# Designing a minibinder against a Lentisphaerota acylphosphatase

The target is an acylphosphatase from a Lentisphaerota bacterium, a member of a family of small enzymes that hydrolyse acyl phosphates.

Target sequence: MSPKNNVRREVYFSGQVQGVGFRYTVMRLAANREVTGFVRNLPDGRVQMIAEGASGEIDRLLDGIRDAMGGYVQDEETTEASATGEFLTFGVR

The site centres on a glycine-rich loop, V17 to G21, and the helix that follows, carrying F22 to T25 and M27 to L29. Around them lie helical residues D67, A68, M69 and Y72, and strand residues N41, G91 and V92.

Starting binder, 66 residues: SPYEPIMADLSEAVRKADAEGNEELLEQIFAGDWGKKDISVFEKLLPEVGPVTQAELRELIRELRQ

Backbone model:
Amino acid sequence: MSPKNNVRREVYFSGQVQGVGFRYTVMRLAANREVTGFVRNLPDGRVQMIAEGASGEIDRLLDGIRDAMGGYVQDEETTEASATGEFLTFGVR
Amino acid sequence: SPYEPIMADLSEAVRKADAEGNEELLEQIFAGDWGKKDISVFEKLLPEVGPVTQAELRELIRELRQ
């Protein structure tokens, strides 16, 4: 059961974000948070993260990603919706 | 440089997951989006892990060289 106020954030990272351990870093940071979802590379060279959880938990995950990998990231594009509750864990795809 | 701390964390995570038989975590680690510059780190892990994990590491190294 998803808590009523959980959100879904779909985040697209652009820059030199593939081939640099980005998905590993996201997975490791997400493991310390109450978030579910996944991170994957896109064929266009971006990295997509889908994260569901409380807004503050996702904010802290994003802060950690920026602290660790911000030098590789040129741009972040985010959309937000209500959480679907479809994920049990956070993983790499 | 953020590279060295990430690589130290990676190396320890592989050794621990291998020692614990955590195959699912190893798959996730190896799907971590590595590049050719990381091959030497994975090569140094080969003698530190069991034969199943060694086979997975060799396959990853092969893919990265392409």

In the binder's helix 1, D9 and L10 meet target Y24, and D9 also pairs with target R28. Helix 2 presents Q28, I29 and A31, the following loop brings G32, D33 and W34 to the target, and K37 reaches in from helix 3. Every structure here, and every gain, loss or tie, is computed rather than measured. Each round makes substitutions in the template, the best design so far, and is judged against it.

## Helix 2 and the binder loop

Round 1. With L25K in place, the binder is predicted to underperform the template. Binder L25, in helix 2, has no steady target contact, and the variant has no reliable docked arrangement, so contacts do not explain the loss. A lysine may disturb the helix's packing or sit poorly near positively charged target R28.

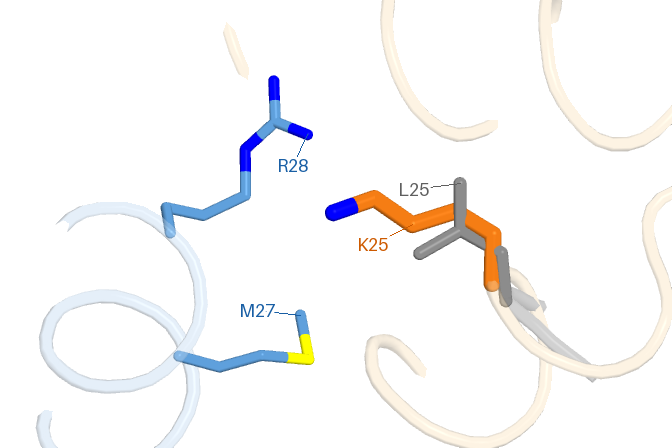
L25K laid onto the template's pose near target M27 and R28, with the old side chain gray, the new one orange and target residues blue. In every panel, a dashed line is a polar contact in that particular model; only those that persist from model to model count as bonds in the text.

Round 2. W34Y/K37R leaves the binder weaker in the prediction. In the template, binder W34 rests against target G21 and Y24, and K37 hydrogen bonds to the backbone of target G19. The variant cannot be placed with confidence. Tyrosine brings a hydroxyl and arginine a broader charged head, and either could be responsible.

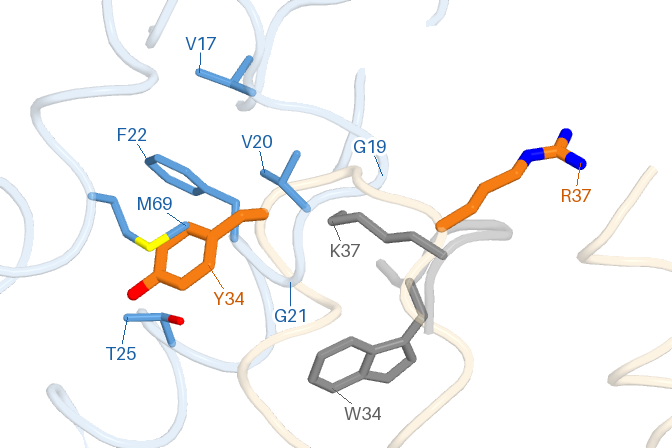
W34Y/K37R laid onto the template's pose, with target V17, G19 to F22, T25 and M69.

## Helix 1 and the target helix

Round 3. The thing to know about I6M is that it strengthens the modelled interaction. Binder I6 only grazes target T25 and M69, whereas methionine packs against target G21 and Y24. Its longer, unbranched side chain probably reaches a surface that isoleucine cannot. I6M is carried into the template.

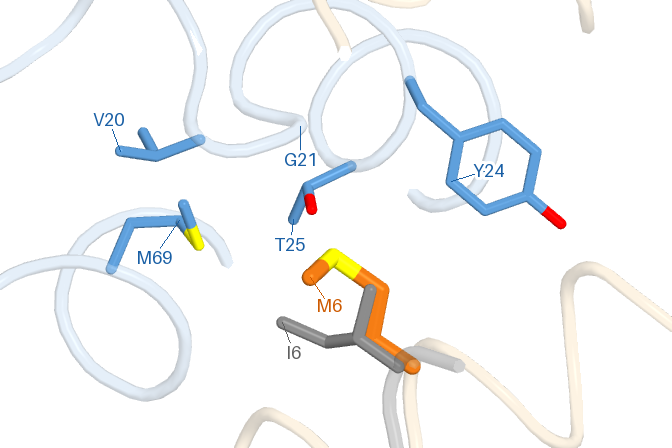
I6M, with target V20, G21, Y24, T25 and M69.

Round 4. D9I is worth a look, because it severely impairs predicted binding. Binder D9 hydrogen bonds to target Y24 through both backbone and side chain, and forms a salt bridge with target R28. Isoleucine can supply neither side-chain interaction, and its branching suits a helix less well than its hydrophobicity might suggest. The lost polar pairing is a likely reason why no dependable complex emerges.

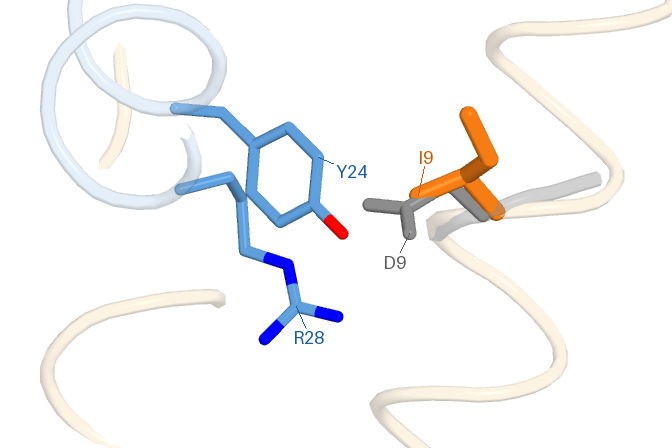
D9I laid onto the template's pose, with target Y24 and R28.

Round 5. Predicted binding by the A13V/A31E variant trails that of the template. Binder A13 scarcely reaches target Y24 and R28, while valine packs on R28. At binder position 31, glutamate keeps alanine's backbone hydrogen bond to target R23 and adds no contact. Binder D9 loses its backbone bond to Y24. These small shifts do not clearly explain the result, and neither substitution can be singled out.

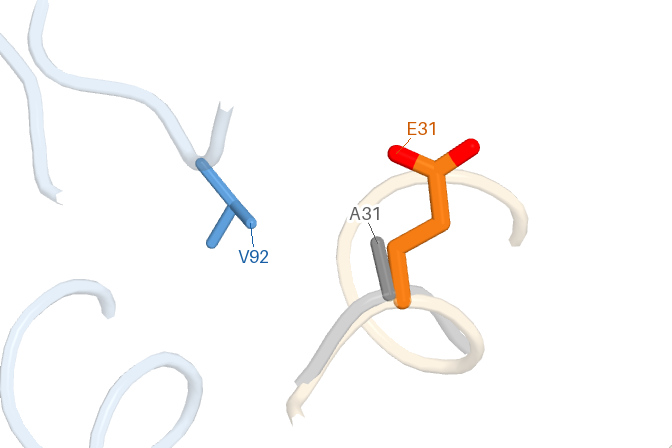
A31E, with target V92.

## The glycine-rich loop and its surroundings

Round 6. With A13L/A31T/D33S in place, the binder is predicted to fall far below the template. Besides the light touch of A13 and the backbone bond of A31, this round alters a richly connected residue. Binder D33 packs on target Q18 and R23, hydrogen bonds to target N41 and the G19 backbone, and pairs its own backbone with that of target V20 and G21. Serine is shorter and uncharged, making it a suspect, but the variant has no credible pose and the three substitutions are not separated.

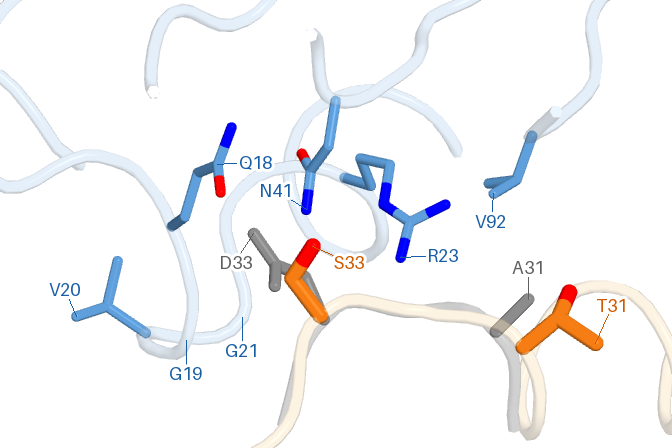
D33S and A31T laid onto the template's pose, with target Q18 to G21, R23, N41 and V92.

Round 7. D9G/D33Y leaves the binder much weaker by computation, with no settled placement. Glycine removes the carboxylate that pairs with target R28 and tends to loosen a helix. Tyrosine puts a bulky ring where binder D33 fits against the target loop. Either could be enough.

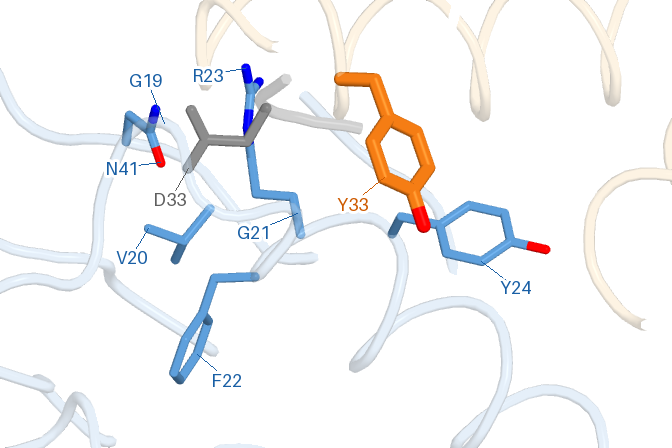
D33Y laid onto the template's pose, with target G19 to Y24 and N41.

Round 8. The thing to know about D33Q is that it greatly weakens the predicted interaction. Glutamine can still hydrogen bond, but it is longer than aspartate and neutral, and the variant fails to dock convincingly. This isolates binder position 33. A loop of backbone amides beside target R23 plausibly calls for a compact anion, so polarity alone seems insufficient.

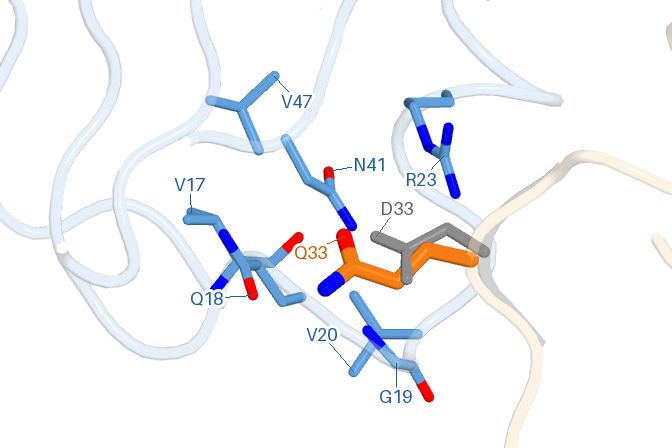
D33Q laid onto the template's pose, with target V17 to V20, R23, N41 and V47.

Round 9. L10H/Q28Y/D33T is worth a look, because it sharply impairs modelled binding. Binder L10 packs on target Y24 and bonds to it through the backbone. Binder Q28 lies against target M27, G91 and V92, hydrogen bonding to the V92 backbone. Histidine makes the first site more polar, tyrosine enlarges the second, and threonine removes the D33 charge. With no trustworthy pose, the damage cannot be apportioned.

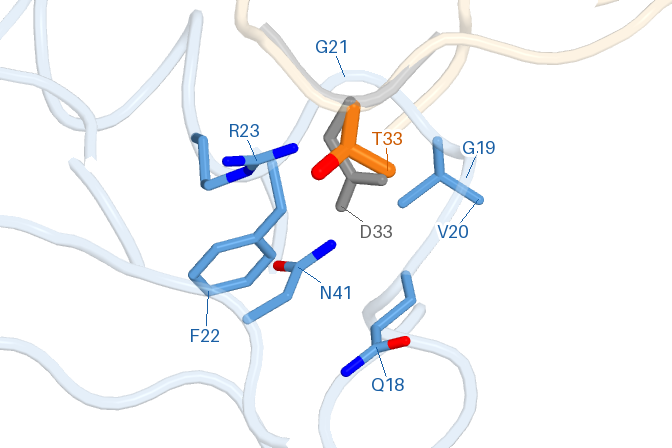
D33T laid onto the template's pose, with target Q18 to R23 and N41.

## Around target Y24, R28 and V92

Round 10. Predicted binding by the A13T variant resembles that of the template. Where binder A13 hardly made contact, threonine hydrogen bonds to target Y24 and R28 and packs on R28. However, binder M6 stops packing on Y24. The gain and loss may cancel, or the new bonds may merely replace bonds to water. The template keeps alanine.

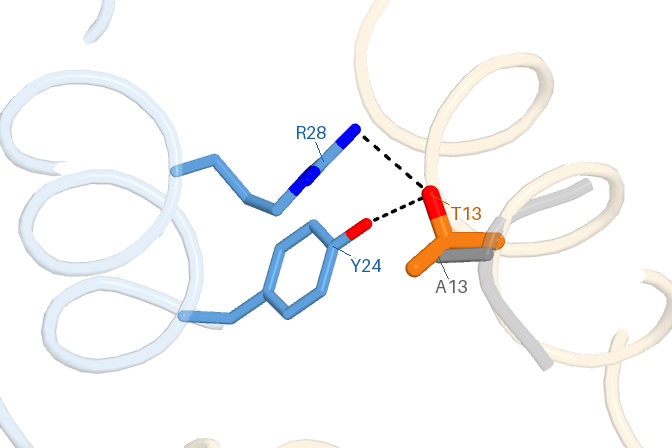
A13T, with target Y24 and R28.

Round 11. With D9L/A13Q/K37I in place, the binder is predicted to underperform the template by a wide margin, and its position is uncertain. Binder A13 and K37 make only glancing contact in this template, the latter with target G19 and V20. Leucine removes the D9 salt bridge to target R28, so that is the likeliest cause, in line with D9I, although it is not isolated.

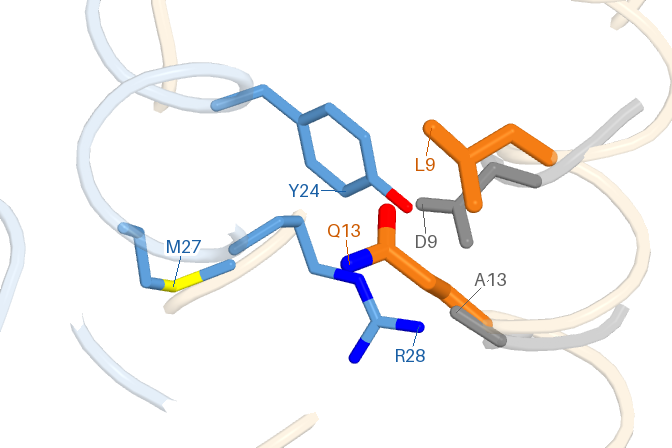
D9L and A13Q laid onto the template's pose, with target Y24, M27 and R28.

Round 12. Q28L leaves the binder far weaker in the model. Leucine might look suitable beside target M27 and V92, but it cannot make the hydrogen bond from binder Q28's amide to the V92 backbone. No well-supported complex results. The inference is that this partly hydrophobic patch also needs a correctly placed polar partner for its backbone.

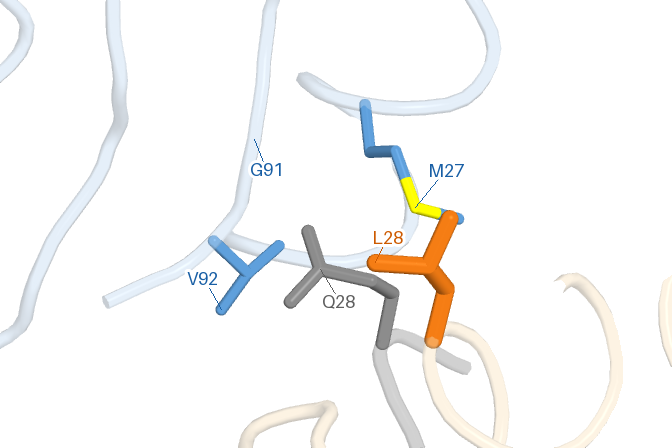
Q28L, with target M27, G91 and V92.

Round 13. The thing to know about I29F is that it weakens the computed interaction drastically. Binder I29, in helix 2, packs on target Y24. Phenylalanine is also hydrophobic, yet the variant finds no reliable fit. Its larger, rigid ring probably crowds a space that isoleucine already fills.

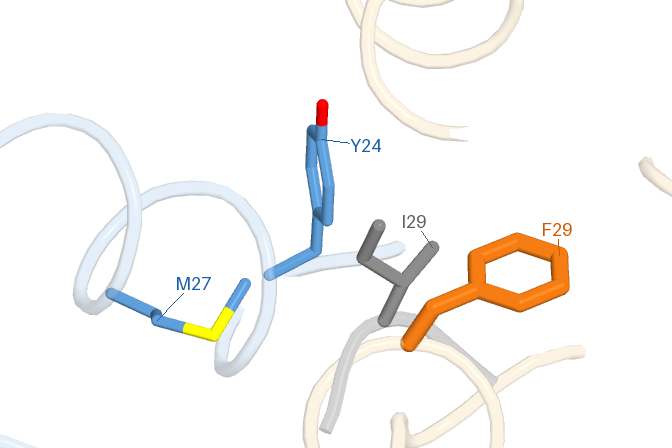
I29F laid onto the template's pose, with target Y24 and M27.

Round 14. L10M/A13L is worth a look, because it improves predicted binding. Binder M10 keeps leucine's packing and backbone hydrogen bond with target Y24, while L13 packs on target Y24 and R28, which alanine only brushed. Fuller nonpolar coverage is a plausible explanation, though the credit belongs to the pair. Binder D9 loses its backbone bond to Y24, as in round 5, so that loss need not be decisive. A13L also appeared in round 6, which shows how companions can obscure a substitution's effect. Both substitutions join the template.

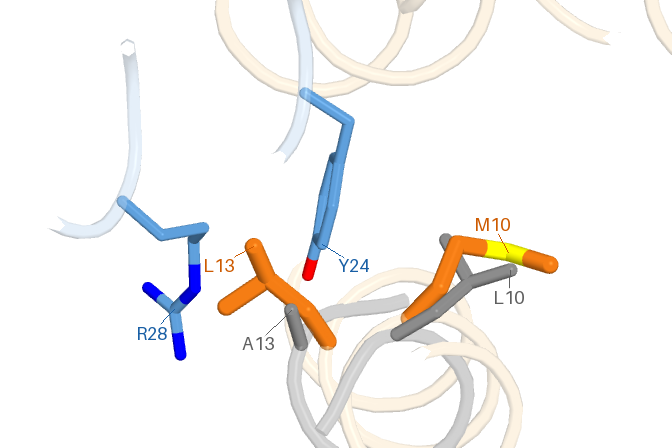
L10M/A13L, with target Y24 and R28.

## The binder's N-terminus and loop

Round 15. Predicted binding by the P2L/L13A/A31P variant falls far short of the template's. Binder P2 only skims target A68, and returning L13 to alanine gives up side-chain reach toward target Y24 and R28. Proline at binder position 31 could distort the end of helix 2, whose backbone bonds to target R23. The variant's pose is unresolved, so these remain possible causes.

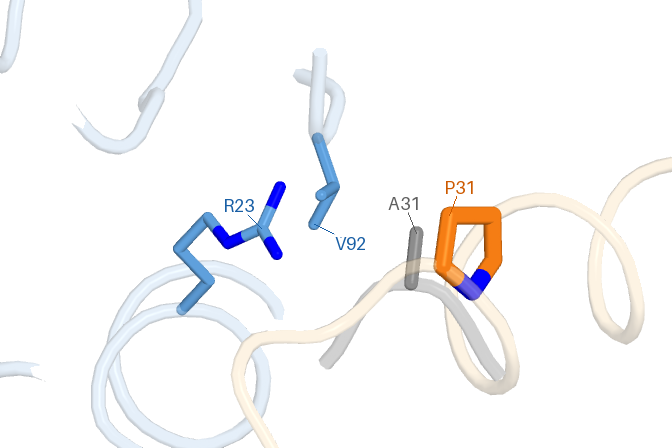
A31P laid onto the template's pose, with target R23 and V92.

Round 16. With P2Q/W34F/L57I in place, the binder is predicted to outperform the template. Binder Q2 packs on target A68, which proline hardly reached. F34 keeps tryptophan's packing on target Y24 but not on G21, and binder L13 also loses its packing on Y24. Position 57, in binder helix 4, has no steady target contact before or after. The contacts do not clearly account for the gain, and all three substitutions are carried forward together.

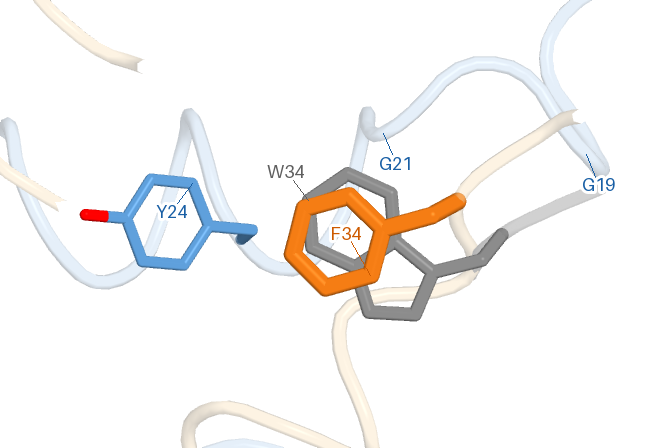
W34F, with target G19, G21 and Y24.

Round 17. Q2I/D33Y leaves the binder much weaker in the prediction, without a dependable pose. Isoleucine replaces the glutamine resting on target A68, and tyrosine again replaces the aspartate at the target loop. Given round 8, the change at binder position 33 is the stronger suspect.

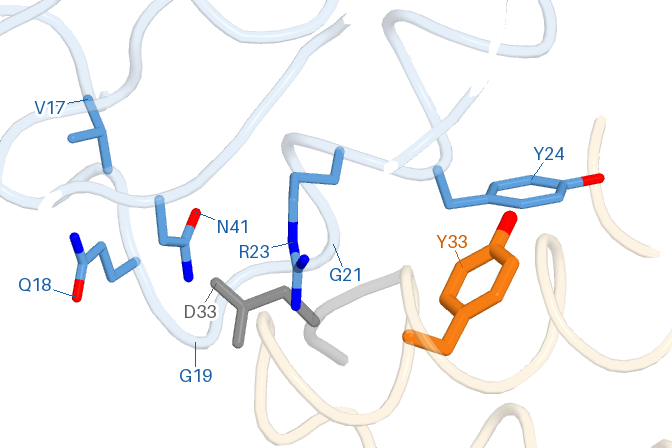
D33Y laid onto the template's pose, with target V17 to G19, G21, R23, Y24 and N41.

Round 18. The thing to know about D33T is that it heavily weakens the modelled interaction, even on its own. Threonine is close to aspartate in size, but it is branched and uncharged, and the variant cannot be confidently docked. Binder D33's network with the target loop, R23 and N41 appears to depend on the carboxylate's charge and shape.

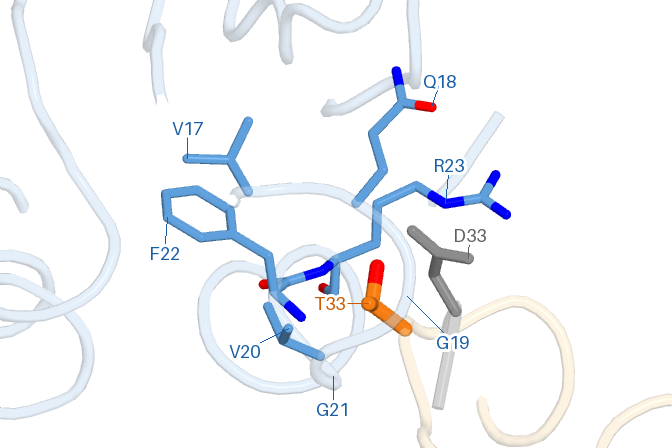
D33T laid onto the template's pose, with target V17 to R23.

## What the target wants

The best design is the template from round 16, carrying P2Q/I6M/L10M/A13L/W34F/L57I. It is predicted to bind far better than the start, with a confidently modelled interface.

Final binder: SQYEPMMADMSELVRKADAEGNEELLEQIFAGDFGKKDISVFEKLLPEVGPVTQAEIRELIRELRQ

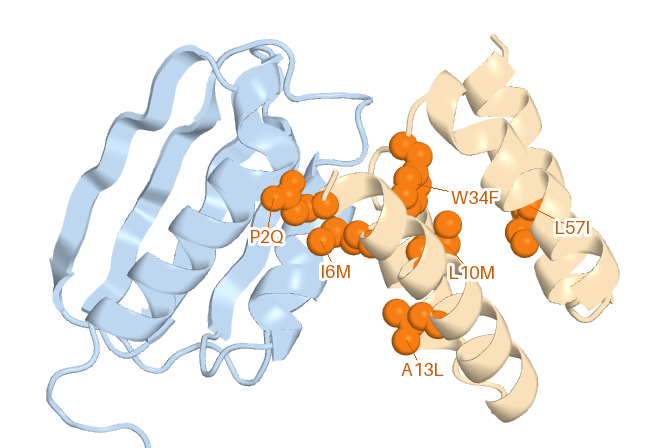
The whole final complex, with the target pale blue, the binder pale orange and side chains that differ from the start as orange spheres.

The predictions favor aspartate at binder position 33, set against the target's glycine-rich loop, R23 and N41. Glutamine and threonine each fare far worse alone, and every combination that replaces it does too. Backbone bonds from binder A31 and G32 to target R23 and Y24 flank this anchor, and binder K37 now bonds to the target V20 backbone. Binder Q28 supplies another polar anchor at target V92, where leucine is disfavored.

Around target Y24, the predictions favor well-fitted nonpolar side chains: binder M6, M10, I29 and F34, with L13 against target R28. Methionine at position 6 is the only individually demonstrated gain in the models. M10, L13 and F34 arrive in groups, as does Q2, which joins binder Y3 along the target's A68 and M69 edge.

The predictions also favor keeping binder D9, since every variant replacing it does far worse, although it shows no steady contact in the final model. They argue against extra bulk at binder position 29, lysine at position 25, and trading the polar anchors for hydrophobic residues. Added hydrogen bonds, as with A13T, do not by themselves bring a predicted gain.